# Side-chain substitutions in an antibody Fv against an antitoxin domain

The binder covers a mostly helical surface, with a short intervening loop, on an antitoxin Xre/MbcA/ParS-like toxin-binding domain-containing protein from Pseudomonadota. All structures and binding effects are computed and have not been tested experimentally.

Target: MTTEIDFTRRLASVTAQAIDTLGSREDAERWLASAAIGLDRYRPIDLLQTSEGTELVKTLLTRMDYGVYA

Starting Fv: VH: QVQLVQSGAEVKETGESLNISCKVSGNSITDRAVSWVRQMPGNGLEWMGRIYPKSLKTNYRPSFQGHVTISADKSTSTAYLQWRSLKASDTAMYYCARGPDPGEDYEEETAELAIWGQGTMVTVSS VL: EIVMTQSPLTLPVTPGAPASISCRSSQSLVDGFGFNLLDWYLQKPGQSPQLLIYLASNRYSGVPDRFSGSGSGTDFTLKISRVEAEDVGVYYCMQSLRGPDFGQGTRLEIK

In silico complex, binder last:
């Protein structure tokens, strides 16, 4: 229950950030569910089980905002 | 705190062009999508469209597609609502709204229309 | 377009009494991750709208705990446990799943 609540909060936050980055809810949901090269081929959604994984996903989205992979 | 400050009231005639603005004031750490909402006199709220400043992608309610243009200038943190040719039916209050900056409450970031501008009254006479 | 239907459209309430406003959508408001994308707003006379509830049941920062939201899918409810004079205004539900749609509004009045 506590772990599920934390995941739910992380998912809500990351989805909102992804929508702002990608410009659509449909694209954000697809991105979260698809393997990402910038995350060593993990799906972003699978990293949201921990705060550390969540920060990796948020950092990747921030890098995408500036058009760079670093 | 983050505020949305809109340009002043306008009195125009049919056929004139108009550009109203919505400036994000304060120390915002992220560029959230900005929406425009119309409220005709005596009526409810009507979402018109949004712009994502990061990508400059726009979405419009179909009834407004082609009649208005939503744009943004990221360097000035300002969004715009523009008409090329005003109609009398464009008389209304226009609000801009966007979501909050990230904070300790992760879930609040989902609130797309959390912060509202003060409104811009547009009056179009024939 | 998702049709959002509120009831009642006018709600006279005795000060201190509870109030309940219904919002129904023509389609499910559940997104791909199970969130109910339904928000509630209050527009007080002469003011901009203000957010009360997001994700169907979460109170926005600064909103008094006498406001609560519930529901899922297509049926949602806003409740005010004890109405105060400052609660007068028009309440709107809004879906944010696909290009937002507002309900037609519920005018809350003190009688």
């Amino acid at each position: 229950m506590t772990t599920e609540i934390d995941f739910t909060r992380r998912l809500a936050s990351v989805t909102a950030q992804a929508i702002d980055t990608l410009g659509s809810r449909e694209d954000a949901e697809r991105w979260l569910a698809s393997a990402a090269i910038g995350l060593d081929r993990y799906r972003p959604i699978d990293l949201l089980q921990t705060s550390e994984g969540t920060e990796l996903v948020k950092t990747l989205l921030t890098r995408m905002d500036y058009g760079v992979y670093a | 705190q983050v505020q949305l400050v809109q340009s002043g009231a306008e009195v125009k005639e049919t056929g004139e062009s108009l550009n109203i603005s919505c400036k994000v004031s304060g120390n915002s750490i992220t560029d959230r999508a900005v929406s425009w909402v119309r409220q005709m006199p005596g009526n409810g709220l009507e979402w018109m469209g949004r712009i994502y400043p990061k990508s400059l992608k726009t979405n419009y309610r179909p009834s407004f597609q082609g009649h208005v243009t939503i744009s943004a200038d990221k360097s000035t943190s300002t969004a715009y609502l523009q008409w090329r040719s005003l109609k009398a039916s464009d008389t209304a209050m226009y609000y801009c709204a966007r979501g909050p900056d990230p904070g300790e409450d992760y879930e609040e970031e989902t609130a797309e229309l959390a912060i509202w501008g003060q409104g811009t009254m547009v009056t179009v006479s024939s | 377009e998702i049709v959002m239907t509120q009831s009642p459209l006018t709600l006279p309430v005795t000060p201190g009494a509870p109030a309940s406003i219904s919002c129904r959508s023509s389609q499910s408001l559940v997104d791909g991750f199970g969130f109910n994308l339904l928000d509630w707003y209050l527009q007080k006379p002469g003011q901009s709208p203000q957010l009360l509830i997001y994700l169907a049941s979460n109170r926005y920062s600064g909103v008094p705990d006498r406001f609560s939201g519930s529901g899922s899918g297509t049926d949602f409810t806003l409740k005010i446990s004890r109405v105060e004079a400052e609660d007068v205004g028009v309440y709107y539900c809004m879906q944010s799943l696909r290009g937002p749609d507002f309900g037609q509004g519920t005018r809350l009045e003190i009688k």

Binder residues are marked HC (heavy chain) or LC (light chain), and unmarked residues belong to the target. Numbering is sequential along each chain. Each round modifies the reference, the best design so far.

## 1. HC S55→W + LC D31→I

HC S55 grazes T21 and G23, while LC D31 forms a salt bridge with R25 near the like-charged E29. With these substitutions, predicted engagement is severely impaired. No reliable pose emerges. Tryptophan may crowd the target loop, and isoleucine cannot pair with R25.

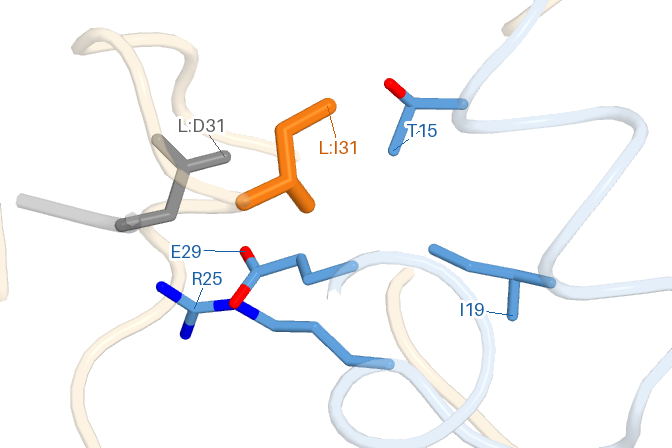
LC D31→I near R25 and E29, with the old side chain gray, the new one orange and target residues blue. Each close-up shows one of several predicted models, with close polar atoms joined by dashes; some don't hold up in repeat predictions, and the text doesn't count them.

## 2. HC Y106→E + LC G32→K

HC Y106 in CDR-H3 packs against R9 and S13, and the LC G32 backbone hydrogen-bonds to E29. The variant is predicted to bind more strongly and becomes the reference. HC E106 rests on S13, and LC K32 packs against E29. Each brings a charge opposite to that of a nearby target residue (R9 and E29), which may help, although neither forms a salt bridge.

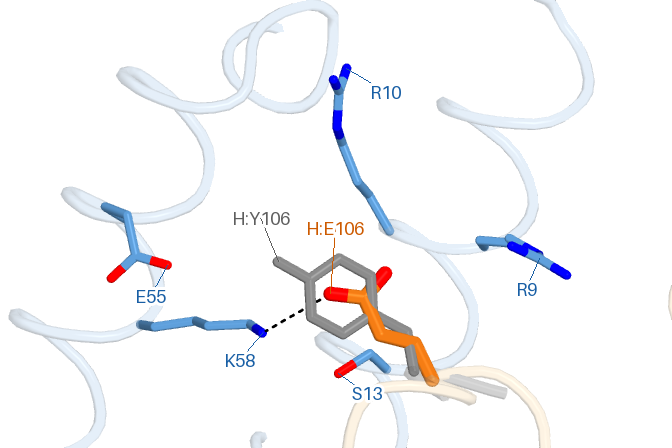
HC Y106→E near R9, R10, S13 and K58.

## 3. HC D31→N + HC G99→R

Neither original residue touches the target consistently. In predicted binding, the variant is on par with the reference, which is retained. HC N31 brushes D20 and D65, while HC R99 packs on A16 and forms a salt bridge with D20. This gain may be offset elsewhere: HC K54 loses its D20 contact and D65 salt bridge, and LC L37 leaves R25.

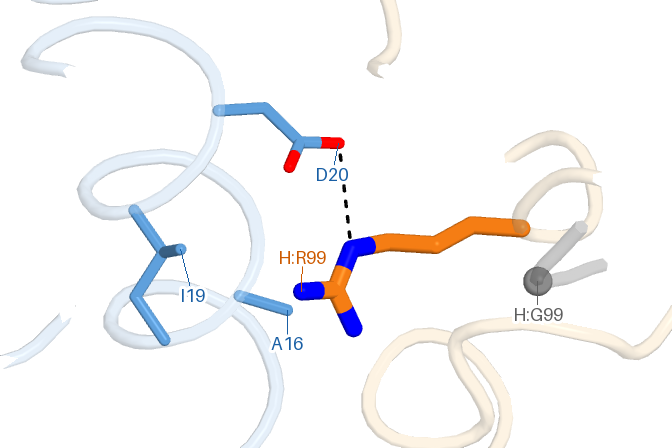
HC G99→R near A16, I19 and D20.

## 4. HC G99→R + HC E112→L

Both CDR-H3 positions lack stable target contacts. The pair sharply diminishes computed affinity. HC R99 again reaches A16 and D20, while HC L112 stays off the target. Packing is lost between HC K54 and D20, HC K57 and G23, and HC E109 and S13. Since the arginine is tolerated in round 3, the leucine may disturb the loop indirectly, though HC N31 is also absent here.

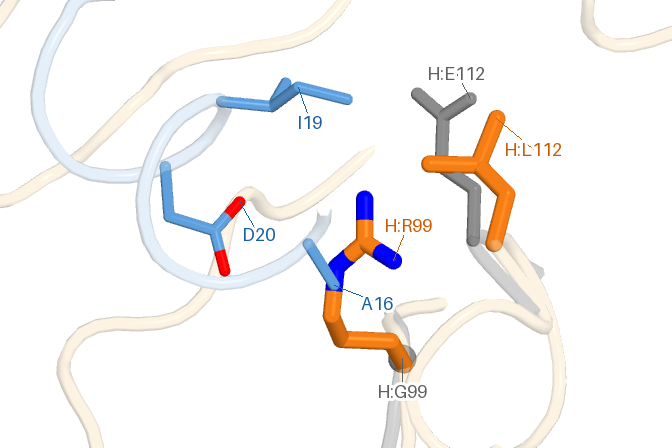
HC G99→R + HC E112→L, shown with A16, I19 and D20.

## 5. HC K54→V + LC L37→V

HC K54 in CDR-H2 packs on D20 and D65 and forms a salt bridge with the latter, and LC L37 lies against R25. If the binder takes on both valines, its modeled engagement falls steeply. LC V37 still meets R25, but HC V54 keeps only packing on D65, and HC E109 no longer packs on S13. A short, neutral side chain probably serves these aspartates poorly.

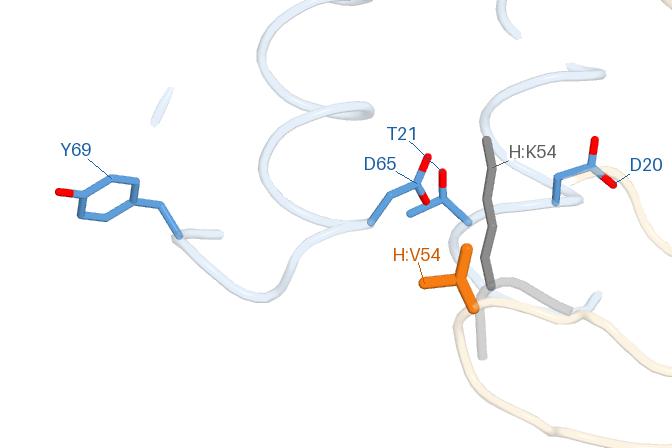
HC K54→V near D20, T21 and D65.

## 6. HC E107→D + LC F33→H

HC E107 packs on R9 and A12, and LC F33 sits among L11, E29, L32 and I45. The variant is expected to bind far less strongly. HC D107 retains only R9, LC H33 retains only L11, and HC E109 loses its packing on S13. The smaller, more polar histidine plausibly fills this largely hydrophobic patch badly, and the shorter acid may add to the cost.

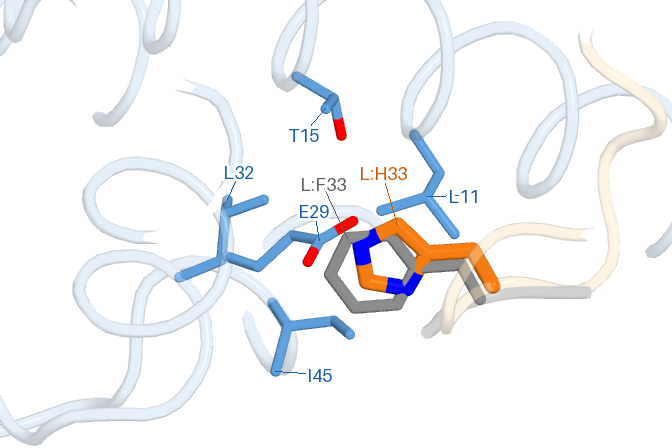
LC F33→H near L11, E29, L32 and I45.

## 7. HC R32→K + HC S55→T

HC R32 in CDR-H1 packs against D20 and forms a salt bridge with it, while HC S55 lightly touches T21 and G23. These conservative substitutions make the binder far inferior in predicted binding. HC T55 behaves like serine. HC K32 keeps the salt bridge but not the packing, and the HC A33 backbone hydrogen bond to D20 disappears. Charge alone may therefore be insufficient here.

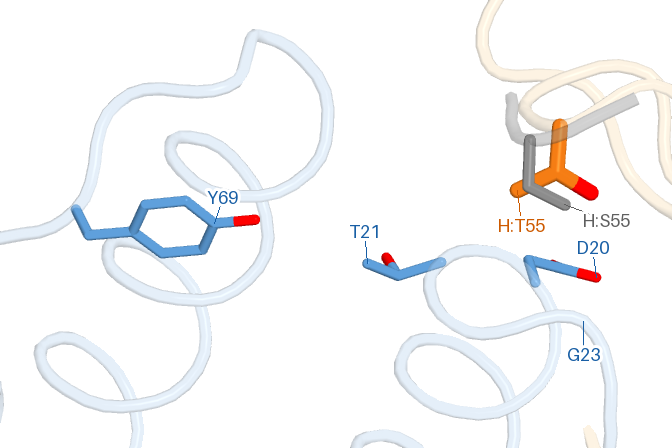
HC S55→T near D20, T21 and G23.

## 8. HC K54→V + HC S55→N

HC K54 engages D20 and D65, and its neighbor HC S55 skims T21 and G23. Replacing both greatly reduces predicted affinity. The complex has no dependable pose. Loss of the lysine is a plausible cause, as in round 5, but the asparagine's effect cannot be separated.

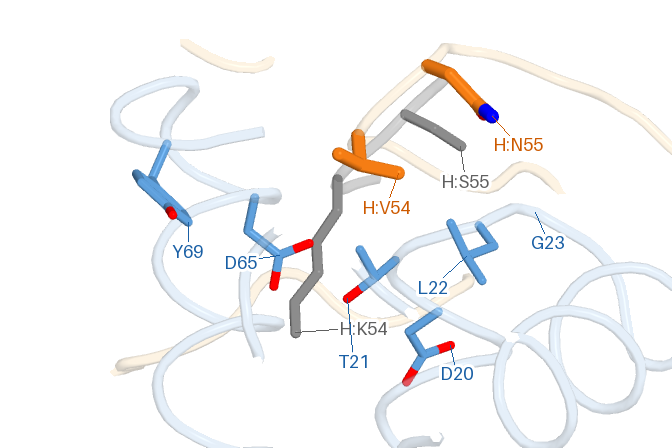
HC K54→V + HC S55→N near D20, T21, G23 and D65.

## 9. HC R32→Y + HC K54→W + LC K32→Q

HC R32 pairs with D20, HC K54 pairs with D65, and LC K32 rests on E29. With all three replaced, engagement is expected to be badly impaired. The binder cannot be placed with confidence. Every substitution removes a positive charge facing an acidic residue, which probably matters, as may the aromatic bulk.

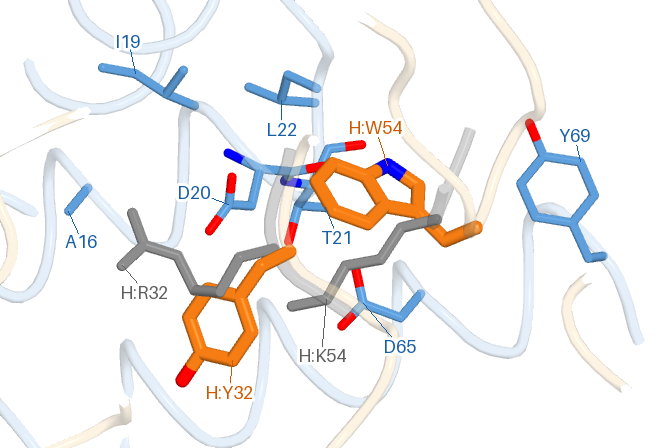
HC K54→W + HC R32→Y overlaid on the reference pose, near I19, D20, T21 and D65.

## 10. LC D31→P + LC L97→F

LC D31 forms a salt bridge with R25, which LC L97 in CDR-L3 only grazes. Modeling indicates that the variant binds much less strongly. LC F97 packs on R25, but LC P31 merely brushes E29. The LC K32 contact with E29 and the HC A33 bond to D20 also vanish. The added packing apparently cannot repay the lost charge pair, and proline may distort CDR-L1.

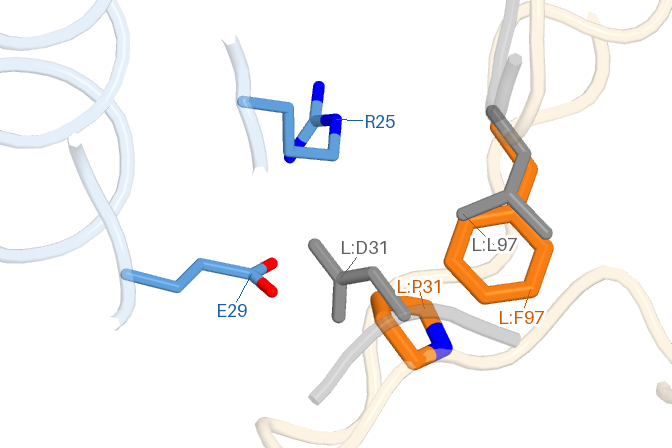
LC D31→P + LC L97→F near R25 and E29.

## 11. HC E109→G + LC L97→E

HC E109 packs on and hydrogen-bonds to S13, and LC L97 has marginal contact with R25. The resulting binder is predicted to be far inferior. HC G109 only skims A16, and LC E97 forms no salt bridge with R25. Glycine gives up the S13 bond and may loosen CDR-H3, with no evident compensation.

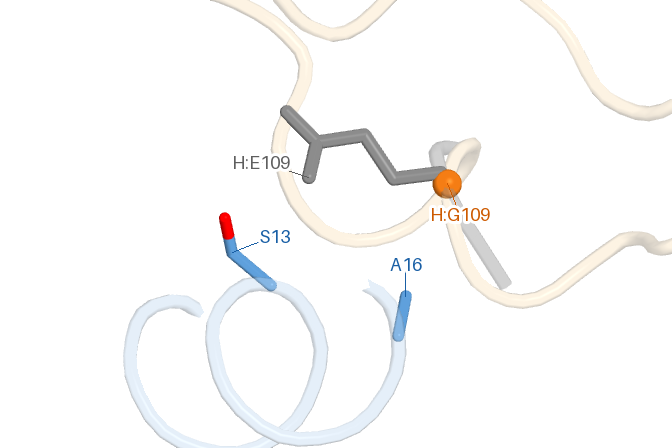
HC E109→G near S13 and A16.

## 12. HC D31→N + HC S55→N + HC G99→R

HC D31 and HC G99 have no persistent contacts, and HC S55 just reaches T21 and G23. The combination enhances predicted affinity and becomes the reference. HC N55 hydrogen-bonds to the T21 backbone, HC N31 grazes D20, and HC R99 now lies near the like-charged R25.

Only HC S55→N distinguishes this variant from round 3, so the gain traces to it in this background, probably through the new hydrogen bond. It is not enough to rescue the round 8 variant, which lacks HC K54.

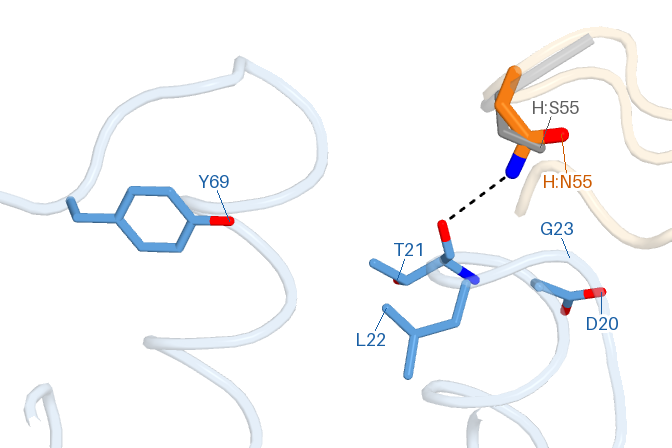
HC S55→N near T21, L22 and G23.

## 13. HC Y52→H + HC E106→Q + LC F33→M

HC Y52 covers I19, D20 and G23, HC E106 now touches R9 and S13, and LC F33 contacts L11, E29, L32 and I45. If the binder adopts these substitutions, predicted engagement drops sharply.

HC Q106 and LC M33 keep their predecessors' partners. HC H52 retains D20 but trades I19 and G23 for D65, to which it hydrogen-bonds. HC R99 gains A16 and a salt bridge with D20, while HC K54 loses D20 and its D65 bridge, and HC K57 loses its bond to the L22 backbone. This rearrangement points to the histidine without isolating it.

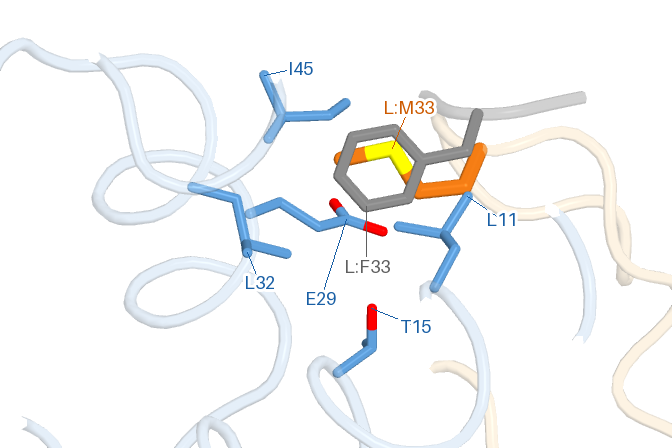
LC F33→M near L11, E29, L32 and I45.

## 14. HC R99→A + LC D31→V + LC L37→I

All three residues lie near R25: HC R99 as a like charge, LC D31 as a salt-bridge partner and LC L37 through packing. The variant is expected to bind far more weakly. No credible pose is obtained. As in rounds 1 and 10, a nonpolar residue replaces LC D31, suggesting that its salt bridge matters.

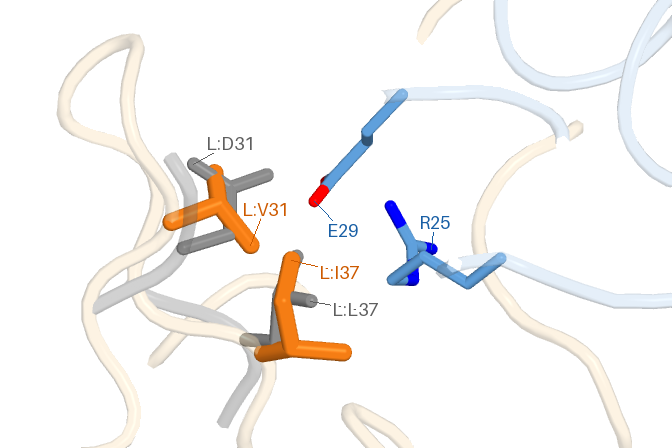
LC D31→V + LC L37→I near R25 and E29.

## 15. HC K54→V + LC L37→V

The round 5 pair is applied to the newer reference, where HC K54 still engages D20 and D65 and LC L37 packs on R25. Computed binding is again far inferior. HC V54 touches only D65, and LC V37 scarcely reaches R25. HC N31 gains a hydrogen bond to D65 and HC R99 moves from R25 to A16, but HC N55 and HC K57 lose their bonds to the target backbone. The lysine may help hold CDR-H2 in position.

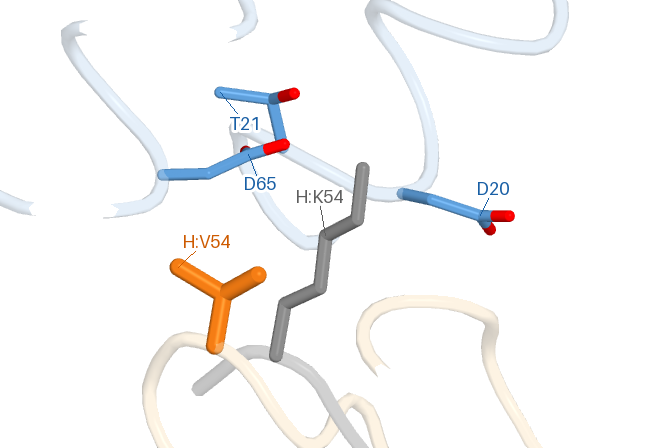
HC K54→V near D20, T21 and D65.

## 16. HC Y52→I + LC K32→I

HC Y52 spans I19, D20 and G23, and LC K32 lies against E29. The isoleucines greatly diminish predicted affinity. HC I52 keeps D20 and G23 but misses I19, as histidine does in round 13. LC I32 still packs on E29, without a complementary charge. Either loss could contribute.

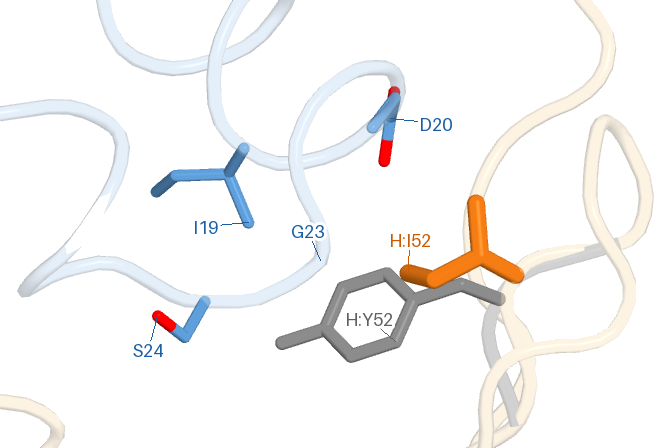
HC Y52→I near I19, D20 and G23.

## 17. HC K54→V + LC F35→L

HC K54 contacts D20 and D65, and LC F35 packs on T8 and L11. With this pair, modeled engagement is heavily impaired. HC V54 shifts to T21, LC L35 loses L11, and the bonds from HC N55 and HC K57 to the target backbone break again. New salt bridges, from HC R99 to D20 and HC E106 to K58, apparently do not compensate.

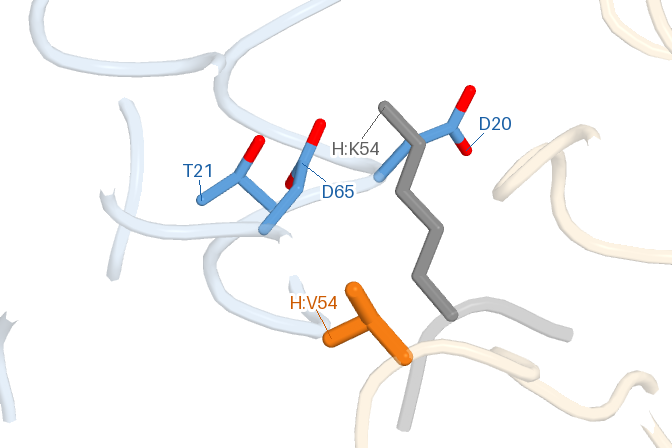
HC K54→V beside D20, T21 and D65.

## Final design and target preferences

The best design comes from round 12 and carries HC D31→N + HC S55→N + HC G99→R + HC Y106→E + LC G32→K. It has a confidently modeled interface and is predicted to bind far better than the starting Fv.

Final Fv: VH: QVQLVQSGAEVKETGESLNISCKVSGNSITNRAVSWVRQMPGNGLEWMGRIYPKNLKTNYRPSFQGHVTISADKSTSTAYLQWRSLKASDTAMYYCARRPDPGEDEEEETAELAIWGQGTMVTVSS VL: EIVMTQSPLTLPVTPGAPASISCRSSQSLVDKFGFNLLDWYLQKPGQSPQLLIYLASNRYSGVPDRFSGSGSGTDFTLKISRVEAEDVGVYYCMQSLRGPDFGQGTRLEIK

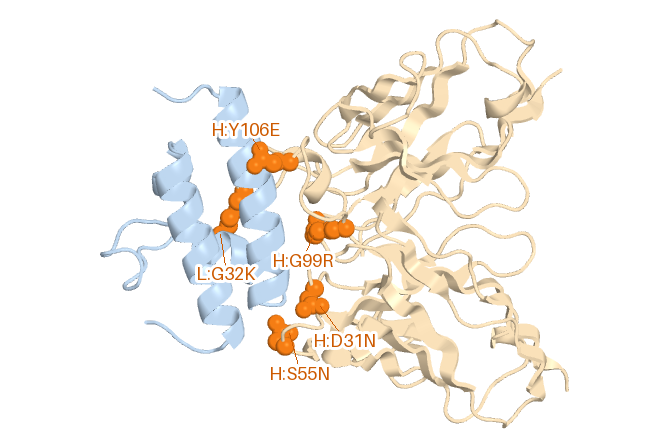
The final complex, with the target pale blue, the binder pale orange and side chains that differ from the start as orange spheres.

Because substitutions come in groups, most position-level preferences are inferences. The predictions favor long, basic side chains facing D20 and D65, namely HC R32 and HC K54, supported by the HC A33 backbone bond to D20. Beside these, they favor tyrosine at HC 52 to cover I19, and hydrogen-bond donors, HC N55 and HC K57, for the backbone of T21 and L22.

On the light-chain side, the models prefer acidic LC D31 and aliphatic LC L37 against R25, and basic LC K32 beside E29. Aromatic LC F33 and LC F35 cover the largely hydrophobic patch around L11. In CDR-H3, glutamates at HC 106, 107 and 109 suit the helix bearing R9 and S13.

The predictions disfavor nonpolar replacements for HC K54 or LC D31, smaller side chains at the aromatic positions, and new salt bridges gained at the expense of the CDR-H2 contacts.